The binder covers a largely nonpolar surface on a SnoaL-like domain-containing protein from Actinomycetes. Helices, strands and loops all contribute to this site, which mixes methionine, phenylalanine, isoleucine and alanine side chains with several polar and charged ones.

The target sequence is: MTATENAPAYLNIDRENHPAVLAGRRSRDAVEVRDKQAWLDNFSATGSVEDPVGPSMFDEEGRGHRGAEGLSAFWDKAIAPTEKIDFQFEKEIICGNEVAYIGKIVTHIAGHISEAEGVFTYRADADGKMEALRAYWEVEATIASTRKA

The starting design is a helical minibinder of 68 residues: LSAGQLREKRRRENALIQRIYNLEAQYINAFVAWAALGGKSEALKRLMESITRQLAETYDALEAVRAE

Folding the sequences together gives this model.
């Protein structure tokens, strides 16, 4: 028996099967195929989205979208109006039951493309459901990135 | 460009970014209303198309300011 067989959970992380990595992948897959119900079903009953964190056109008060009704409203405002959303993550950082991605989300809307460069995090609950989706990107910088498709 | 000219360019750029933000918010609101009516409102569809044209014009203006 080697020491690695008894290593603490934060050593020898199984990145492919990490709960937050899988929850995040299910979330992105549902967005890419535009399956609202699959996206909602990936969340826990208390699940929430803050994308971006803080006040924005998607969340005027910056309080987050919580539970089935809040998550449905977020989809209808932030995802449904888009033509395409493309996730371009460059780095994956796993901590506990969470994962942080560094990169950008490229959104096609109204004949134009914007790039939300930032940090995108997913936290899984004990059952592997999405408990929190939190994205850190600046609204002004994202609008300033806009170009014709 | 002089320092004064760069400040004025930045002011015009910021105004256009604000306009894009407002137009995108209007587009999202029109889309949500259109979808709530089952995607059948021709008035809301025409509004979304008008906003899309205004966005295109505003993006073109922003590009032109940036090229100065």
């Amino acid at each position: 028996m080697t020491a690695t067989e008894n290593a603490p959970a934060y050593l020898n992380i199984d990145r492919e099967n990490h709960p937050a990595v899988l929850a995040g992948r299910r979330s992105r897959d549902a967005v890419e195929v535009r399956d609202k119900q699959a996206w909602l079903d990936n969340f826990s009953a208390t699940g929430s989205v803050e994308d971006p964190v803080g006040p924005s056109m998607f969340d005027e008060e910056g309080r987050g979208h919580r539970g089935a009704e809040g998550l449905s409203a977020f989809w209808d405002k932030a995802i449904a109006p888009t033509e395409k959303i493309d996730f371009q993550f460059e780095k994956e950082i796993i901590c506990g039951n969470e994962v942080a991605y560094i990169g950008k989300i490229v959104t096609h809307i109204a004949g134009h493309i914007s790039e939300a460069e930032g940090v995108f995090t997913y936290r899984a609950d004990a059952d592997g459901k999405m408990e929190a989706l939190r994205a850190y990107w600046e609204v002004e910088a994202t609008i300033a990135s806009t170009r014709k498709a | 460009l002089s320092a004064g000219q760069l400040r004025e360019k930045r002011r015009r750029e910021n105004a256009l970014i604000q306009r894009i933000y407002n137009l995108e918010a209007q587009y999202i609101n029109a889309f949500v209303a259109w979808a709530a009516l089952g995607g059948k409102s021709e008035a809301l569809k025409r509004l979304m198309e008008s906003i899309t044209r205004q966005l295109a014009e505003t993006y073109d203006a922003l590009e032109a300011v940036r090229a100065e």

All structures here are computed, and every effect on binding is a judgment drawn from a predicted interface, with nothing measured. Substitutions are always in the binder, and each variant is made from and compared with the best design so far, called the reference. The binder positions discussed from 14 to 32 lie on helix 1, and those from 55 to 66 on helix 2.

We begin with Y21W+R66P. Binder Tyr21 rests against target Met57, Val139 and Ile143, while Arg66 hydrogen-bonds to the backbone of target Ala144. Predicted affinity decreases. The variant cannot be placed reliably on the target, so its contacts are unknown. Proline cannot supply arginine's hydrogen bond and tends to disrupt helices, and tryptophan may be too bulky, but either substitution could be responsible.

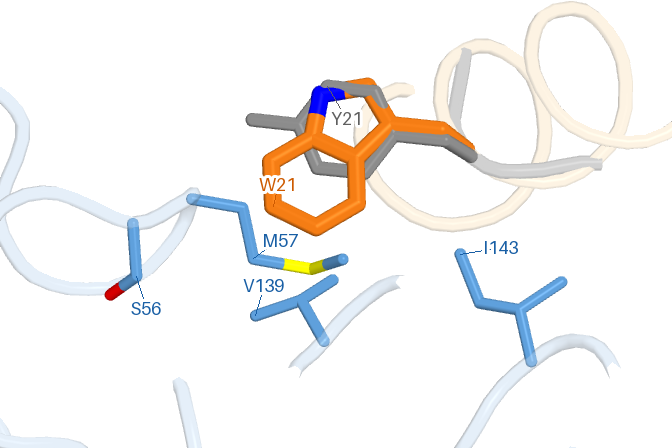
Y21W beside target Met57, Val139 and Ile143, with the old side chain gray, the new one orange and target residues blue. In every panel, a dashed line is a polar contact in that particular model; the text follows the consensus of the predictions, so the two can differ.

In I20M+L55T, the binder's Ile20 starts out against target Ile143, and its Leu55 only grazes target Ala110 and His112. The predicted loss is large, and no dependable binding arrangement emerges. Methionine is more flexible than isoleucine, and threonine is more polar and less suited to a helix than leucine, so both might loosen the packing.

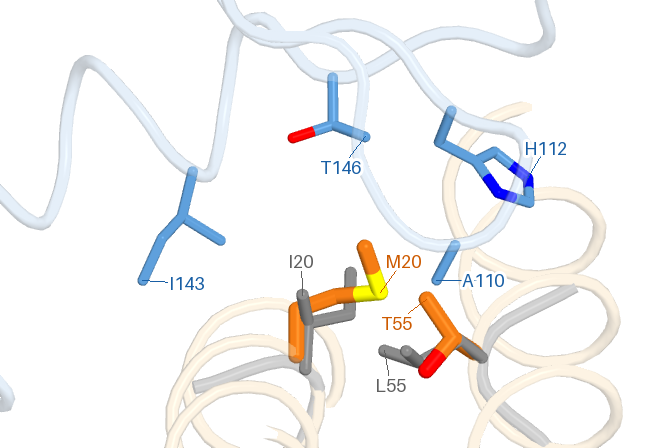
I20M+L55T with target Ala110, His112, Ile143 and Thr146.

I17Y+R66E replaces Ile17, another neighbor of target Ile143, and the arginine that bonds to the backbone of target Ala144. Predicted affinity is much lower, and the geometry of the complex is uncertain. Glutamate cannot donate a hydrogen bond to a backbone carbonyl, and tyrosine may crowd the space that isoleucine fills. The pair does not separate these explanations.

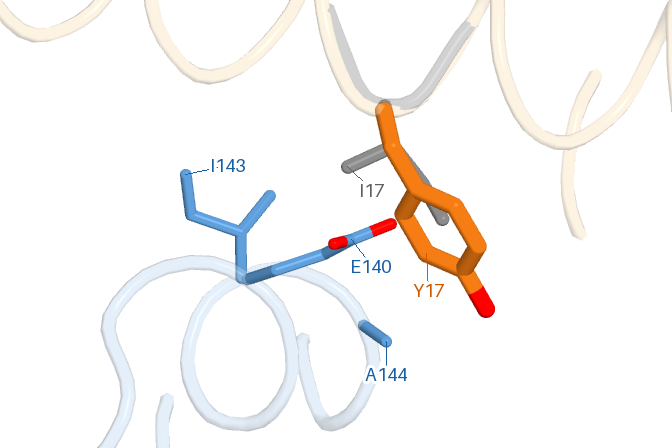
I17Y near target Glu140, Ile143 and Ala144.

Consider E24R+I28V. Binder Glu24 makes only marginal contact with target Ile143, whereas Ile28 lies against target Phe58 and Lys77. Predicted affinity decreases sharply, leaving no trustworthy structure to inspect. Plausibly, arginine keeps a charge beside nonpolar surface while the shorter valine gives up some packing.

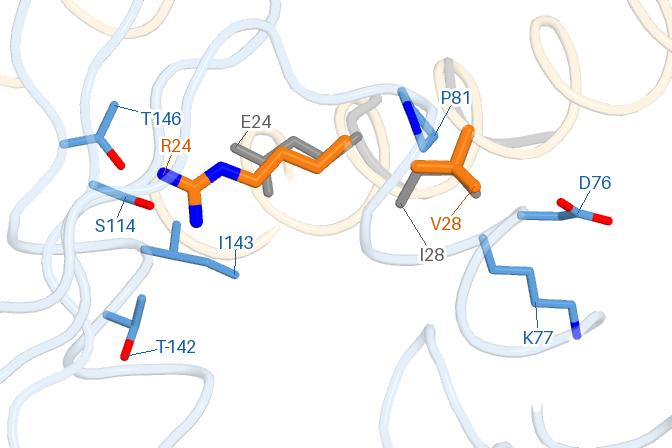
E24R+I28V with target residues including Lys77, Pro81, Ile143 and Thr146.

I17F+Y21F places phenylalanine at two positions a helical turn apart. In the reference, Ile17 touches target Ile143, and Tyr21 touches target Met57, Val139 and Ile143. The result is a predicted loss. Phe21 keeps the tyrosine's partners, and Phe17 reaches target Ala144 as well as Ile143, so the contacts do not explain the decline.

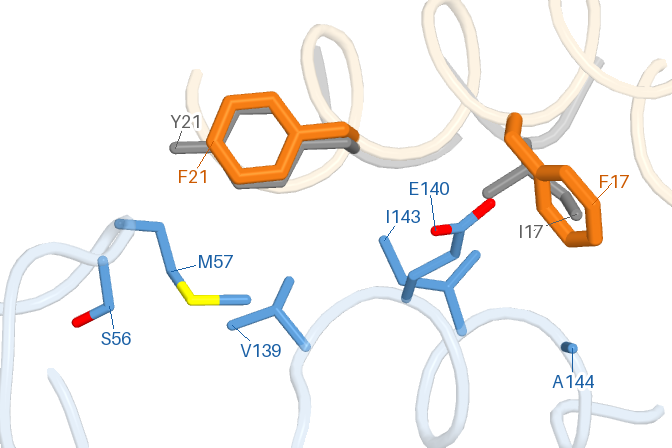
I17F+Y21F among target Met57, Val139, Glu140, Ile143 and Ala144.

E24F changes only the glutamate that brushes target Ile143. Predicted affinity is much higher, and this variant replaces the starting design as the reference. Phe24 settles against target Met57 and Ile109. Elsewhere, binder Ile28 now meets target Met57, and binder Tyr21 and Tyr59 gain hydrogen bonds to the target backbone at Met57 and Ile143, respectively. A carboxylate is costly to strip of water, whereas an aromatic ring is readily buried. The likely lesson is that the ring suits this nonpolar patch and helps both helices seat.

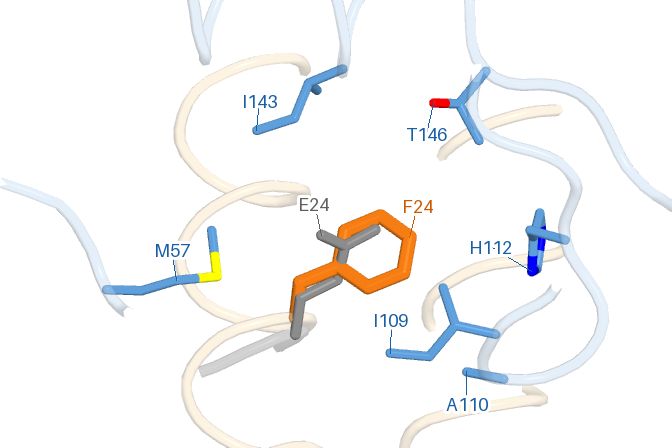
E24F with target Met57, Ile109, His112, Ile143 and Thr146.

A56D puts a negative charge where Ala56 lightly touches target His112 and Lys148. Predicted affinity is essentially unchanged, and the substitution is not kept. Asp56 lies against target Lys148 without forming a salt bridge, and this contact may be worth no more than the cost of putting aspartate in a helix.

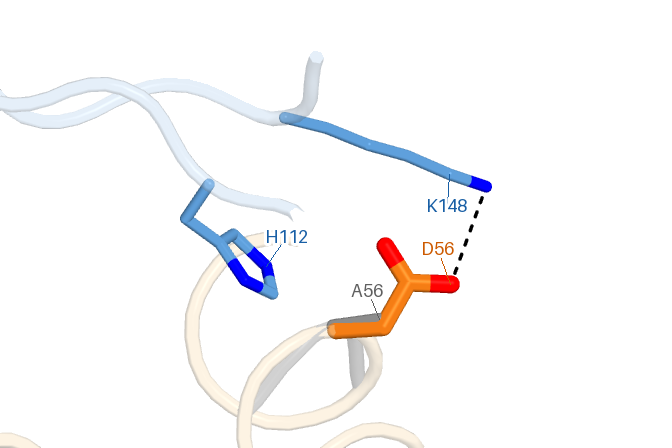
A56D beside target His112 and Lys148.

N14K puts a positive charge in place of Asn14, which just reaches target Glu140. There is no clear predicted gain or loss, so the reference stands. Lys14 does form a salt bridge with that glutamate. Ion pairs compete with hydration, which may be why this one adds so little.

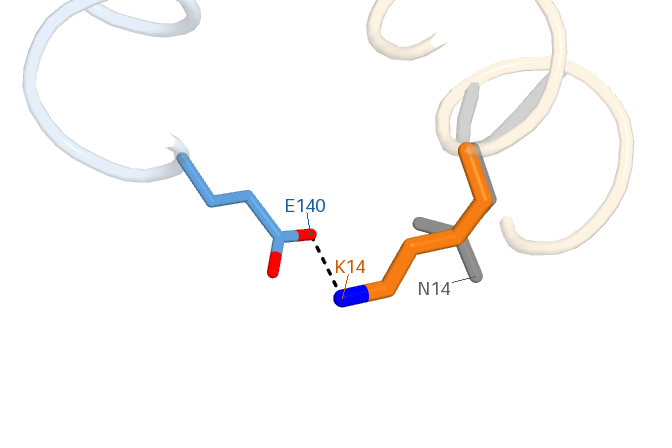
N14K and target Glu140.

I17L exchanges one isomer for another at a position that, in this reference, only skims target Glu140, Ile143 and Ala144. Predicted affinity stays about level, and Ile17 is retained. Leu17 sits more fully against target Ile143 and Ala144, but the two similarly sized aliphatic side chains apparently serve equally well.

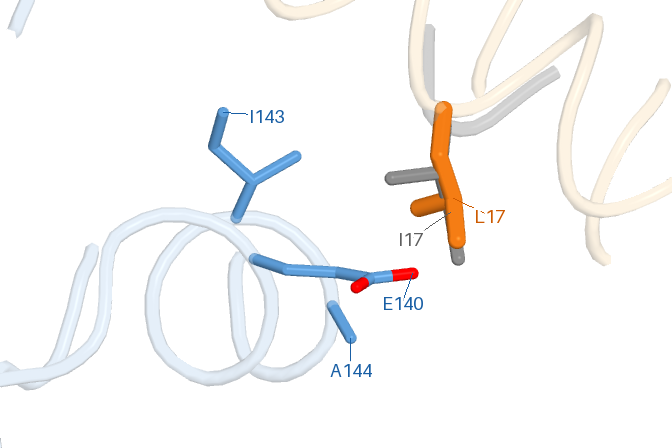
I17L next to target Glu140, Ile143 and Ala144.

Y21F+Y59L replaces a tyrosine on each helix. Tyr21 contacts target Met57, Val139 and Ile143 and hydrogen-bonds to the Met57 backbone. Tyr59 contacts target His112 and Thr146 and hydrogen-bonds to the Ile143 backbone. Predicted affinity increases, and both substitutions join E24F in the reference.

Both hydrogen bonds disappear, but Phe21 keeps its nonpolar partners and Leu59 lies along target Thr146, Arg147 and Lys148. Binder Phe24 gains target Ile143 and Thr146, and Ile17 gains target Ala144, while Phe24 and Ile28 both leave target Met57. This repacking may outweigh the lost bonds, although neither substitution can be credited alone.

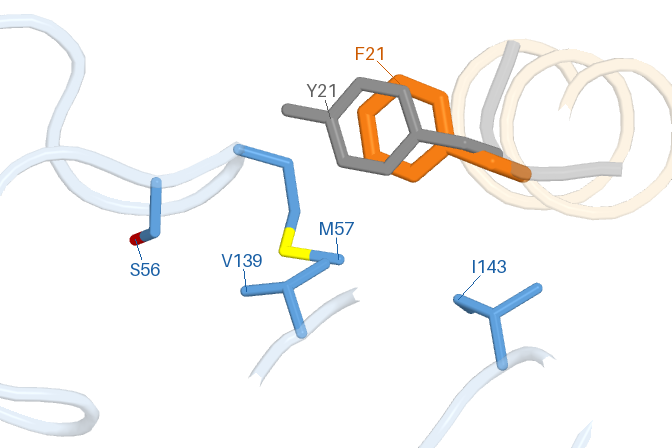
Y21F with target Ser56, Met57, Val139 and Ile143.

N14R+L59Y alters the asparagine at the fringe of target Glu140 and the leucine that runs along target Thr146, Arg147 and Lys148. Predicted affinity is lower. Arg14 finds no lasting partner. Tyr59 recovers its earlier contacts, including the hydrogen bond, but binder Phe24 loses target His112, Ile143 and Thr146. The tyrosine may hinder the seating of Phe24, though a cost from Arg14 cannot be excluded.

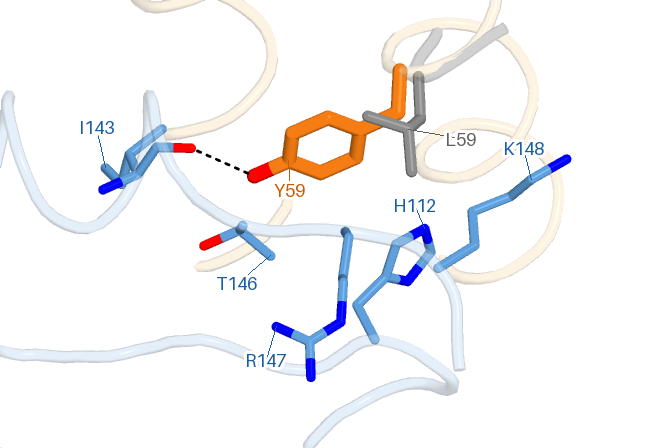
L59Y amid target His112, Ile143, Thr146, Arg147 and Lys148.

F21V substitutes a small branched side chain for the ring that spans target Met57, Val139 and Ile143. This brings a predicted loss. Of those partners, Val21 reaches only Ile143. Other contacts rearrange, with binder Phe24 leaving target His112 and Ile28 leaving target Ile109. Reduced packing may matter in this particular background, as may valine's modest preference for helices.

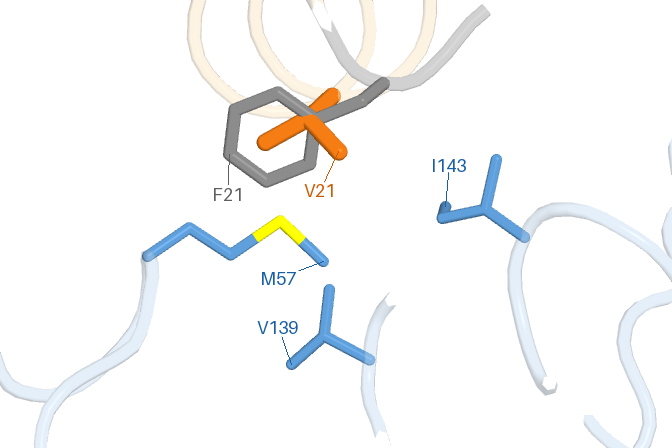
F21V facing target Met57, Val139 and Ile143.

L55F enlarges a leucine that now rests on target His112. Predicted affinity decreases. Phe55 touches target Ala110 and His112, and binder Leu59 also reaches that histidine, but Phe24 loses it and Ile28 loses target Ile109. The added bulk on helix 2 seems to gain contact at the expense of helix 1.

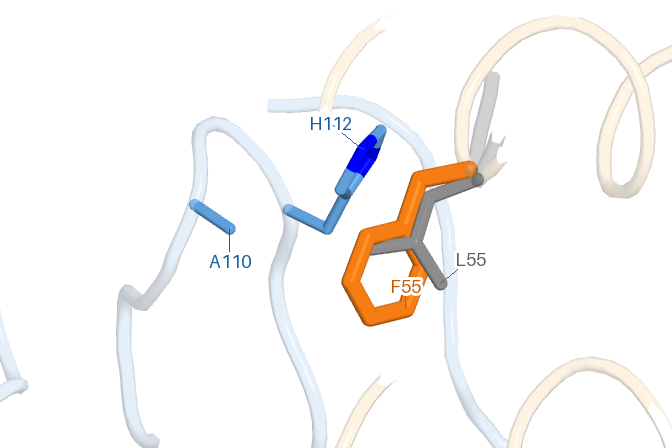
L55F beside target Ala110 and His112.

A56Q returns to Ala56, whose backbone hydrogen-bonds to target His112 in the current reference. Predicted affinity is about the same, and alanine stays. Gln56 leans on target Lys148, as aspartate does at this position, suggesting that extra contact with the lysine from here is worth little.

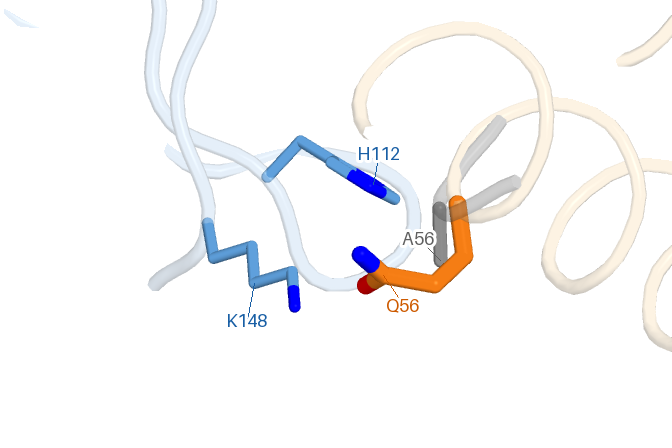
A56Q near target His112 and Lys148.

F21L+Y27L turns two aromatic residues into leucines. Phe21 covers target Met57, Val139 and Ile143, and Tyr27 covers target Ile109 and Ala110. A large predicted loss follows, with no reliable placement of the binder. Shrinking both side chains may remove too much nonpolar contact, but the share due to Tyr27 is unknown.

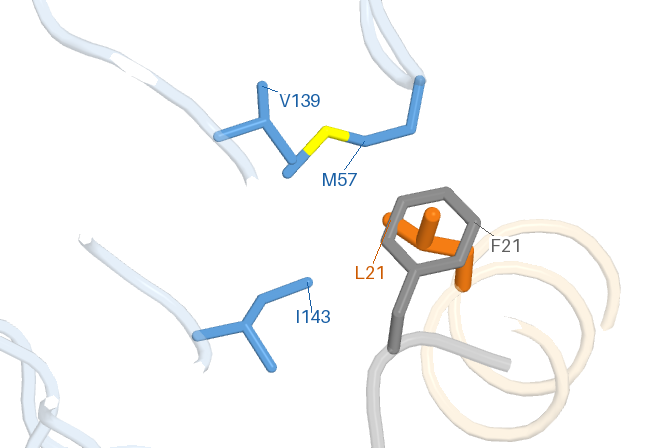
F21L with target Met57, Val139 and Ile143.

F21N+L59V removes the same Phe21 ring from target Met57, Val139 and Ile143 and shortens the leucine beside target Thr146, Arg147 and Lys148. Predicted affinity is higher, and this variant becomes the reference. Asn21 touches only target Ile143, and Val59 meets target His112 and Arg147. Binder Phe24 gives up target His112 and regains Met57.

Compare F21V, which narrows the contacts of position 21 in the same way but does not bring Phe24 back to target Met57. Here Phe24 may be covering surface that the missing ring leaves open. The gain belongs to the pair and does not show that asparagine alone is favorable.

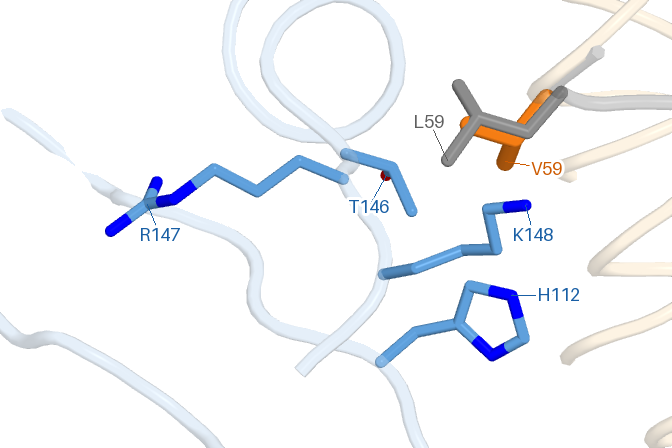
L59V among target His112, Thr146, Arg147 and Lys148.

In I20W+D60S, the residues replaced are Ile20, which lies against target Ile143 and Thr146, and Asp60, which forms a salt bridge with target Lys148. Predicted affinity decreases steeply. The binder shifts on the target, with Trp20 now against target Ile109 and Ser60 lacking a stable partner. Binder Ile17, Phe24 and Tyr27 lose target Ala144, Ile143 and Ile109, respectively. The bulky indole may force the move, the missing salt bridge may permit it, or both.

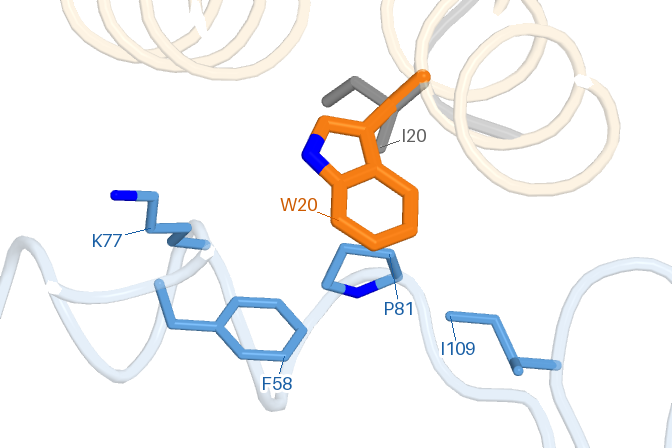
I20W with target Phe58, Lys77, Pro81 and Ile109.

V59N introduces an amide where valine contacts target His112 and Arg147. Predicted affinity is far lower, and the modelled complex is too uncertain to assign contacts. Because this substitution stands alone, the effect traces to position 59. Asparagine is close to valine in size, so its polarity is a likely cause: an amide sheltered from water needs hydrogen-bond partners that this spot may not offer.

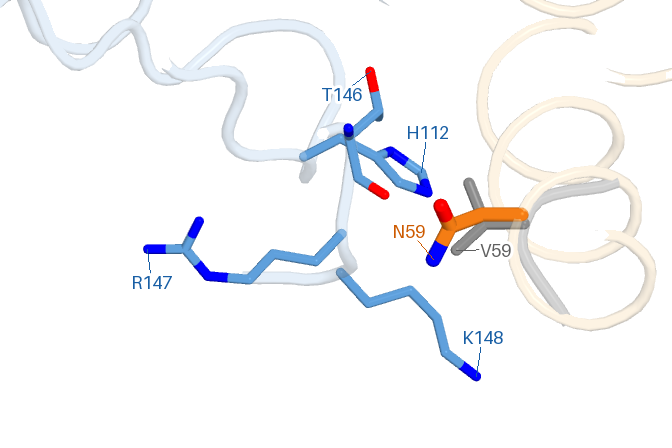
V59N alongside target His112, Thr146, Arg147 and Lys148.

I17M+F31M puts methionine in place of Ile17, which touches target Ile143 and Ala144, and Phe31, which touches target Ala80 and Pro81. The outcome is a predicted loss. Met17 keeps the isoleucine's partners, while Met31 holds only target Pro81. A flexible chain may cover this loop less well than a flat ring, although Met17 could also contribute.

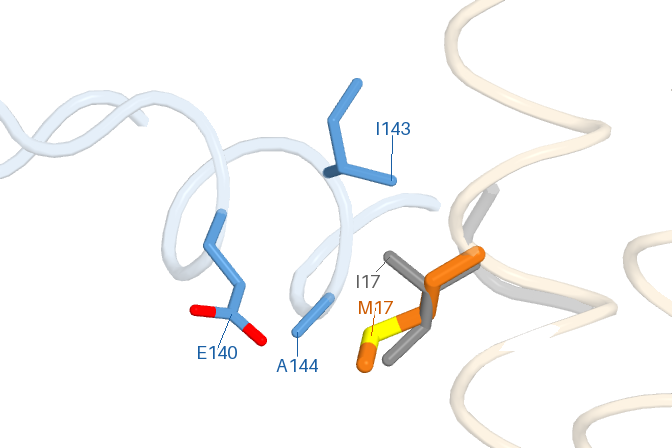
I17M next to target Glu140, Ile143 and Ala144.

The best design of the series is therefore the reference set by F21N+L59V. It differs from the start by Y21N+E24F+Y59V, its predicted affinity is much higher, and its interface is modelled with confidence.

Its sequence is: LSAGQLREKRRRENALIQRINNLFAQYINAFVAWAALGGKSEALKRLMESITRQLAETVDALEAVRAE

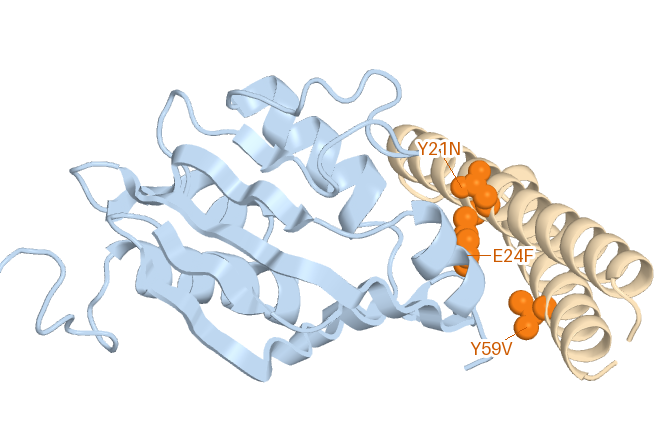
The whole final complex, with the target pale blue, the binder pale orange and the side chains of Y21N+E24F+Y59V as orange spheres.

For this target, the predictions favor a mostly nonpolar face on helix 1, centered on phenylalanine at position 24. This is the best-supported choice, and the ring ends up against target Met57, Ile109, Ile143 and Thr146. On one side of it, the binder's medium-sized aliphatic residues at 17 and 20 cover target Ile143, with leucine also acceptable at 17. On the other, Tyr27 covers target Ile109 and Ala110, Ile28 and Val32 meet target Lys77, and Phe31 covers target Ala80 and Pro81, though none of these is tested alone. Position 21 depends on context: valine is worse than phenylalanine, yet asparagine is accommodated together with Val59.

On helix 2, the predictions favor a compact nonpolar residue at 59, and the best design retains Asp60 paired with target Lys148 and Arg66 bonded to the backbone of target Ala144. New polar or charged side chains at 14 and 56 bring no clear predicted gain. The clearest things to avoid are glutamate at 24, asparagine at 59 and phenylalanine at 55. Paired substitutions also argue, less directly, against aromatic bulk at 17 or 20 and against giving up the rings at 27 and 31 or the charged anchors at 60 and 66.